Student: The target is a bacterial peptidase M15A C-terminal domain-containing protein: MDDWEYFTDEELYCPCCDGGEMKAAFMVRLVELRKALDFPFPISSGFRCKQHNANIGGVKNSYHLLGRAVDITLTHDQAYQVVAKAKEFGFFGVGVSQKGQNRFVHLDNRTQSAVTFFSY

The starting nanobody, numbered sequentially along its chain, is: QVQLVESGGGLVQAGGSLRLSCAASGSISNFLYIGWYRQAPGKERELVAAISSRSSWIYYADSVKGRFTISRDNAKNTVYLQMNSLKPEDTAVYYCAALFYGTPYEYWGQGTQVTVSS

Here is the predicted structure of the unmutated complex.
Amino acid sequence: MDDWEYFTDEELYCPCCDGGEMKAAFMVRLVELRKALDFPFPISSGFRCKQHNANIGGVKNSYHLLGRAVDITLTHDQAYQVVAKAKEFGFFGVGVSQKGQNRFVHLDNRTQSAVTFFSY
Amino acid sequence: QVQLVESGGGLVQAGGSLRLSCAASGSISNFLYIGWYRQAPGKERELVAAISSRSSWIYYADSVKGRFTISRDNAKNTVYLQMNSLKPEDTAVYYCAALFYGTPYEYWGQGTQVTVSS
Repeated sequence: MDDWEYFTDEELYCPCCDGGEMKAAFMVRLVELRKALDFPFPISSGFRCKQHNANIGGVKNSYHLLGRAVDITLTHDQAYQVVAKAKEFGFFGVGVSQKGQNRFVHLDNRTQSAVTFFSY
Repeated sequence: QVQLVESGGGLVQAGGSLRLSCAASGSISNFLYIGWYRQAPGKERELVAAISSRSSWIYYADSVKGRFTISRDNAKNTVYLQMNSLKPEDTAVYYCAALFYGTPYEYWGQGTQVTVSS
């Protein structure tokens, strides 16, 4: 794994195995968004192996399996700012979970002509 | 529509120099990232050098540090790779690739051959 500014291998790796690699094209976009917004992006999920993805109820074709997605733990205002900038930085998969103790924003760089915006 | 065109490849003796150019054309001039990749016969494509648009960071692979310099000319919408002290191991097809703001797509050029003879 290359050394990405602002992010550690530990927060990006699958917690249940020694495997996984985040795609460079995805990470460049994430680092640039992080720089533009200038607040921390605590990563709760990066790469997921198949077993871990299944165990936590992830979808079969999740972009986390490809190293092309992250889940970021963010406050209300930070989540709004990330969502507002996501398309500009090429994140065309944008998911939100803003209920109770489970707040996070999902970003992936799915290749398509329109943003898929969804809630958990 | 974005097009990336590489130029500057060729045959050169070991110890020599070449300068590769990657010109971006079309309606998109606001790149997020441009990288030079190379692929030698029988090997996987590897990132050699990259430059970001707005963050002023530059990357070099360890194998080329001190010998290669990436630079940009914003007026010409062009990125250059100056390759000095070339070695036979640098022989490869060199590709430029770009990421742009506002789109999730990666864009690739057709490649330019660099051959370094001993």

Tutor: All structures and outcomes here are computed predictions, with no measurements of binding behind them.

Student: What does Y101D do in the binder's CDR3?

Tutor: It brings a large predicted loss. The tyrosine lies against target E88 and F89, whereas with aspartate the model cannot place the binder reliably. Removing the ring and putting a negative charge near E88 probably both hurt.

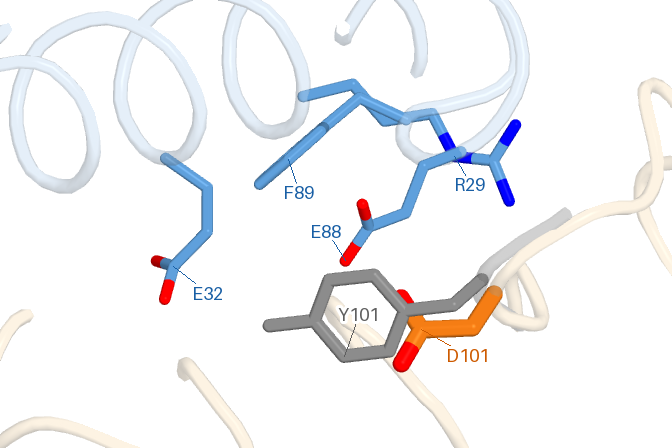
Y101D with target R29, E32, E88 and F89; close-ups show old side chains in gray, new ones in orange and target residues in blue. Throughout, dashed lines are the polar contacts of just the one model drawn; only those that persist from model to model count as bonds in the text.

Student: And the opposite charge, Y101R?

Tutor: This variant also ranks far lower. Arginine forms a salt bridge with target E88 but gives up F89, and binder R54, S55 and P104 lose contacts with target E88, E32 and R110, respectively. Charge pairing seems a poor substitute for the ring.

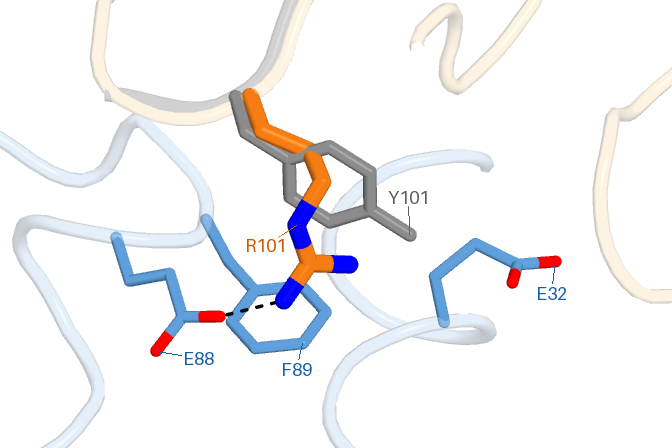
Y101R with target E32, E88 and F89.

Student: What about R54K, in CDR2?

Tutor: Predicted binding is essentially unchanged, so the starting design remains the current lead. Lysine drops arginine's salt bridge to target E88, and binder S55 loses its hydrogen bond to target E32. Neither appears essential.

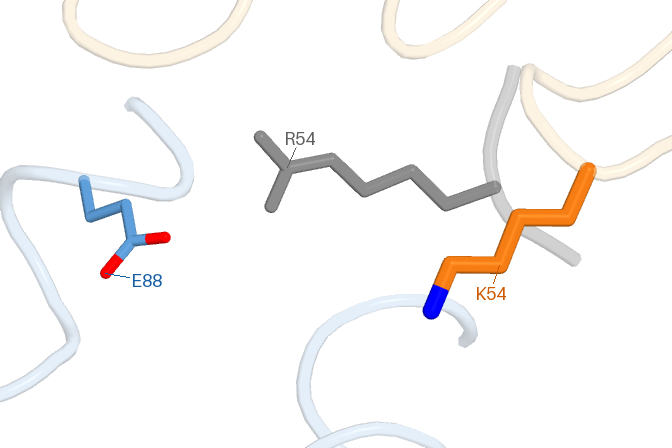
R54K with target E88.

Student: How does L32D fare in CDR1?

Tutor: Predicted binding is sharply reduced. Leucine nestles among target R29, E32 and F89, while aspartate only grazes R29. Binder L99 also loses target A25 and V28, and binder P104 loses R110. This spot likely needs a nonpolar side chain.

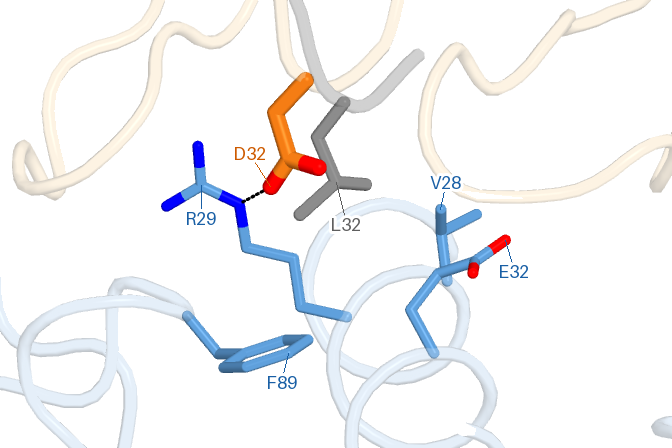
L32D with target V28, R29, E32 and F89.

Student: Back in CDR3, what comes of Y101N?

Tutor: It ranks lower. Asparagine hardly reaches target E88 and leaves F89, and binder S55's bond to target E32 disappears. Even without a charge, a small polar group apparently cannot cover the surface that tyrosine does.

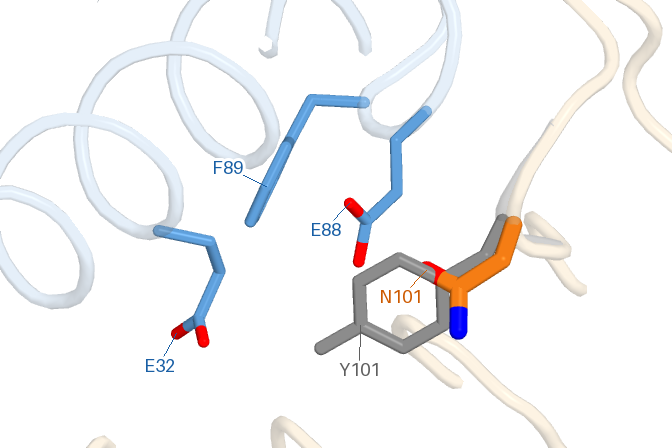
Y101N with target E32, E88 and F89.

Student: And R54N?

Tutor: It ranks about level with the current lead. As with lysine, the bridge to target E88 and binder S55's bond to target E32 both go. Position 54 thus seems to need no positive charge, perhaps because water competes well for surface salt bridges.

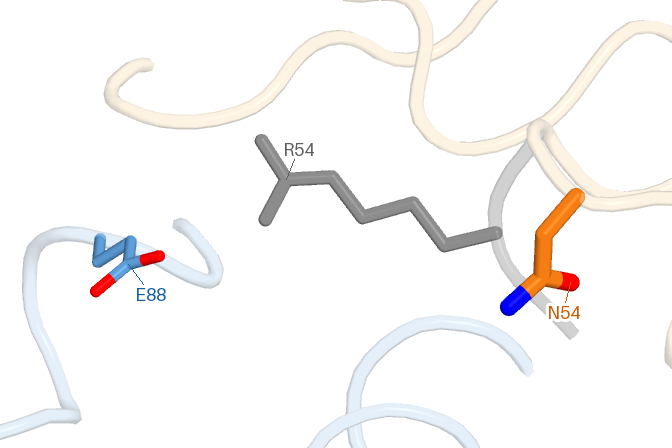
R54N with target E88.

Student: What happens with E106N, in CDR3?

Tutor: That is a predicted loss. Glutamate rests on target A25, while asparagine just brushes A25 and R29. Binder W57 gains a hydrogen bond to target E5, but binder L99 slips off V28. Glutamate's length, or its charge near target R29, may matter.

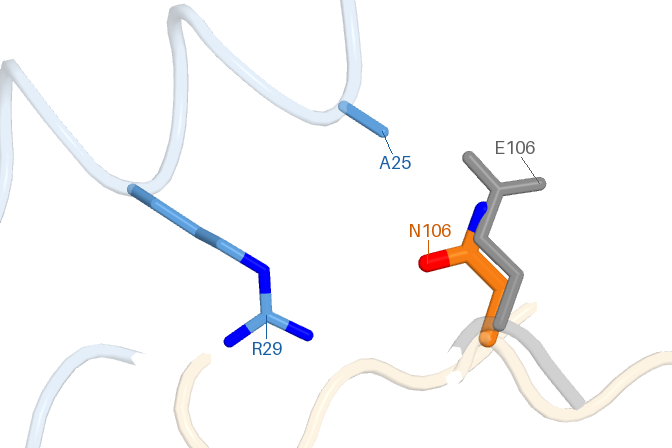
E106N with target A25 and R29.

Student: What about Y33F, in CDR1?

Tutor: Predicted binding is improved, and this variant becomes the current lead. Both rings contact target V28. Elsewhere, binder E44 gains a salt bridge with target K23, and binder L99 loses V28. Shedding a hydroxyl may suit the nonpolar valine, though the contacts don't establish the cause.

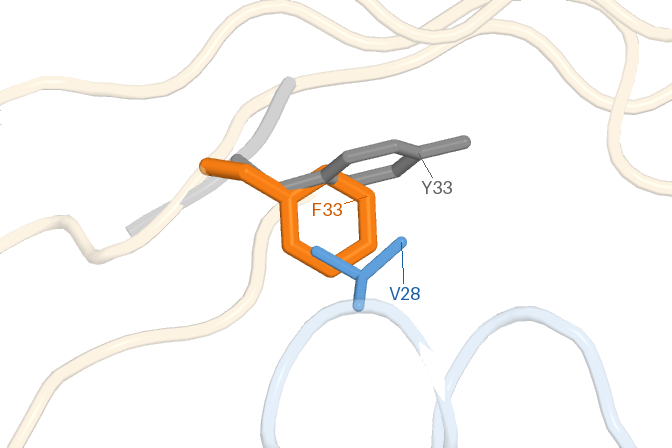
Y33F with target V28.

Student: With F33 carried forward, what does T103W do in CDR3?

Tutor: The variant ranks lower. Either residue hydrogen bonds to target R29 through its backbone, so the indole adds no contact, while neighboring binder P104 loses target R110. The bulk may nudge the loop out of place.

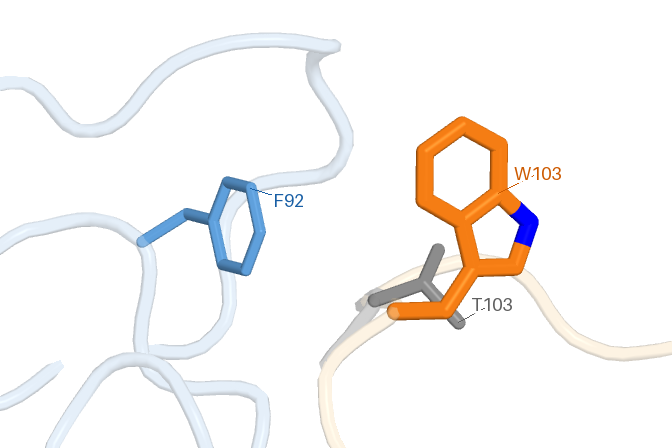
T103W with target F92.

Student: And G102P, next door?

Tutor: The predicted loss is large. Glycine makes a backbone-to-backbone hydrogen bond with target E88, and with proline no dependable binding arrangement emerges. Proline lacks an amide hydrogen and restricts the backbone, either of which could disrupt that pairing.

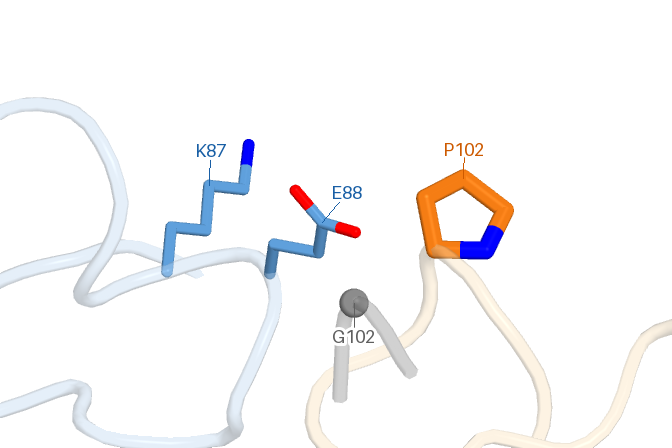
G102P with target K87 and E88.

Student: How about I58A, in CDR2?

Tutor: Predicted binding stays about the same. Neither side chain keeps a lasting contact with the target, which probably explains the tolerance. Binder Y59 picks up target V28, but the edit is not kept.

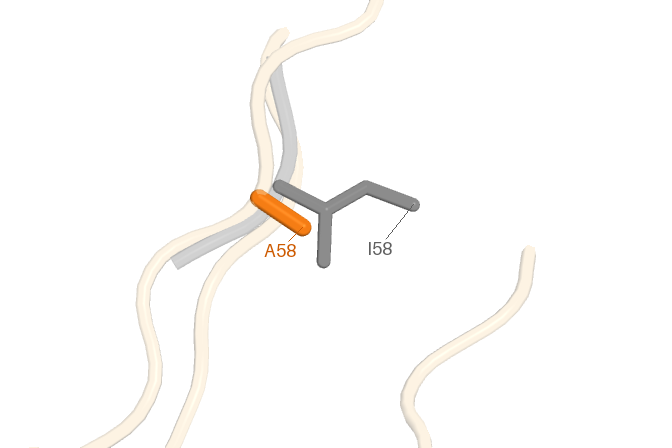
I58A, with no target residue near enough to draw.

Student: What does Y101L give?

Tutor: Reduced predicted binding. Leucine still meets target E88 and F89, yet binder W57 loses target V31 and K35, and binder E44 loses its bridge to K23. Nonpolar character alone looks insufficient; tyrosine's broad, flat ring may help seat the whole binder.

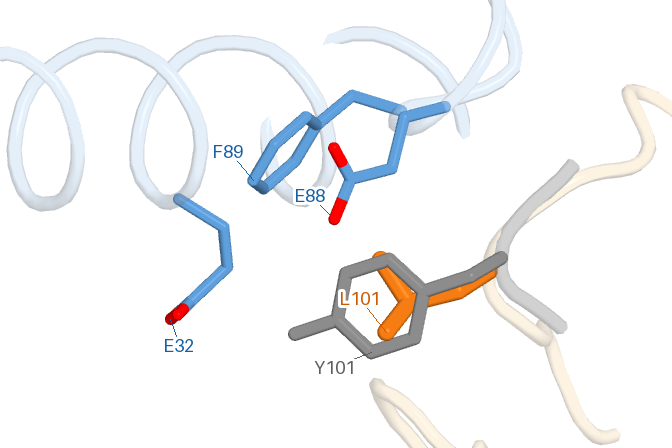
Y101L with target E32, E88 and F89.

Student: And E106R?

Tutor: It ranks far below the current lead. Glutamate only skims target A25 in that lead, yet arginine leaves the binder's placement uncertain. So light a contact cannot explain this. Repulsion from target R29 is plausible, and would fit the milder loss with neutral asparagine.

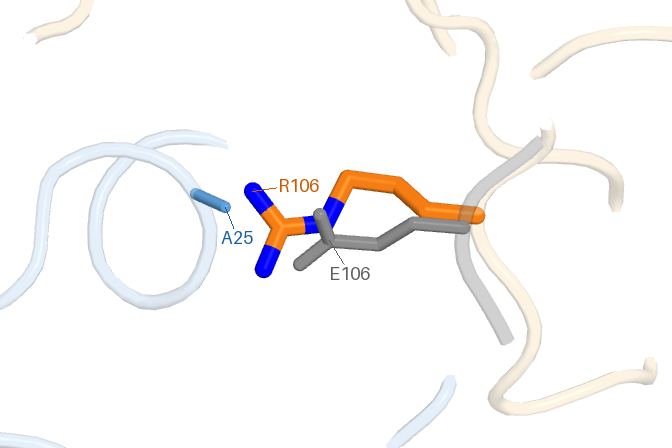
E106R laid onto the earlier design's pose, with target A25.

Student: What is the result of L32F?

Tutor: A predicted loss. Phenylalanine keeps leucine's contacts with target R29, E32 and F89 and adds V28, so the contacts don't account for it. Taken with aspartate, it suggests that this site favors leucine's shape as well as its greasiness.

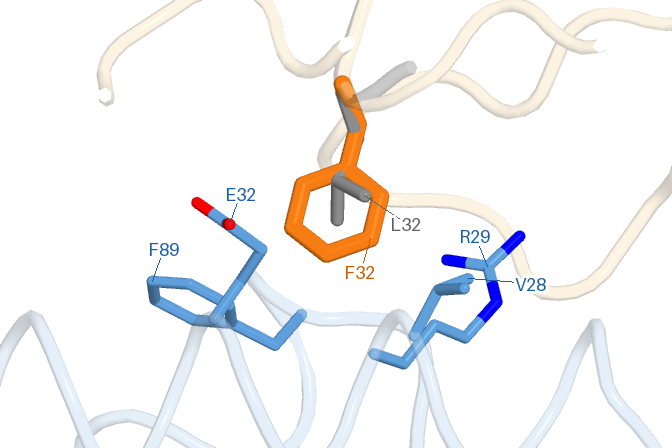
L32F with target V28, R29, E32 and F89.

Student: What about P104R, in CDR3?

Tutor: Predicted binding is greatly reduced. Proline sits against target F92, R110 and T111. Arginine keeps F92 and T111 and hydrogen bonds to R29 and the Q112 backbone, but leaves R110. Binder F100, Y105 and E44 also lose target R29, T111 and K23, respectively. Proline's rigidity probably holds the loop in register.

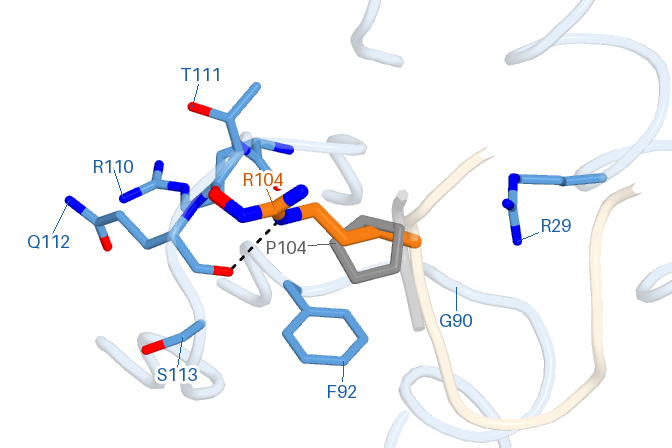
P104R with target R29, G90, F92, R110, T111, Q112 and S113.

Student: And F100W, in the same loop?

Tutor: This one ranks lower. Phenylalanine's backbone hydrogen bonds to target R29, which tryptophan scarcely touches. Binder P104 gains a backbone bond to R29 and binder K65 a salt bridge to target D3, evidently without compensating. The larger ring may shift the backbone.

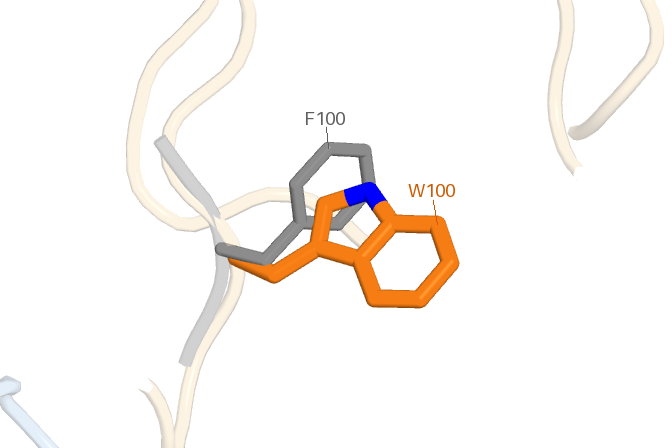
F100W, with no target residue near enough to draw.

Student: How does G102Y turn out?

Tutor: It yields a predicted gain and becomes the current lead. Tyrosine preserves glycine's backbone hydrogen bond with target E88 and also leans against that residue. Unlike proline, it keeps an amide hydrogen, so it likely adds contact surface without disturbing the pairing.

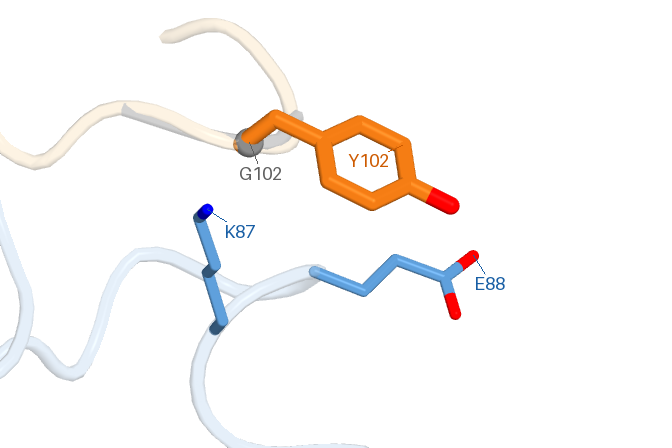
G102Y with target K87 and E88.

Student: Which design is best overall?

Tutor: The Y33F/G102Y variant, which ranks far higher than the start and has a confidently predicted interface: QVQLVESGGGLVQAGGSLRLSCAASGSISNFLFIGWYRQAPGKERELVAAISSRSSWIYYADSVKGRFTISRDNAKNTVYLQMNSLKPEDTAVYYCAALFYYTPYEYWGQGTQVTVSS

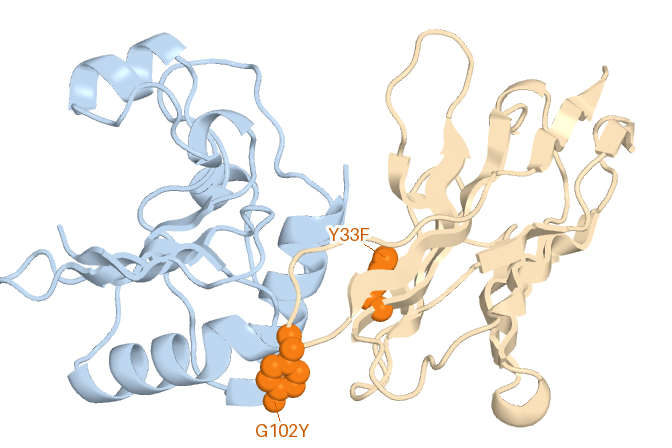
The final complex, with the target pale blue, the binder pale orange and side chains differing from the start as orange spheres.

Student: So what does this target want from a binder?

Tutor: The predictions favor a CDR3 whose backbone hydrogen bonds to target R29, through binder positions 100, 103 and 105, and to target E88, through position 102. On the binder, they favor tyrosine at 101 against target E88 and F89, tyrosine at 102, proline at 104 against target F92, R110 and T111, and glutamate at 106. In CDR1, they prefer leucine at 32 and phenylalanine at 33, over the target helix bearing V28 and R29. Binder W57 and Y59 extend the modelled interface to target W4, though neither is varied here.

Binder positions 54 and 58 tolerate the edits tried. The predictions argue against aspartate or phenylalanine at 32, smaller or charged residues at 101, proline at 102, tryptophan at 100 or 103, arginine at 104, and asparagine or arginine at 106. Added contacts alone do not ensure a predicted gain, especially when existing ones are displaced.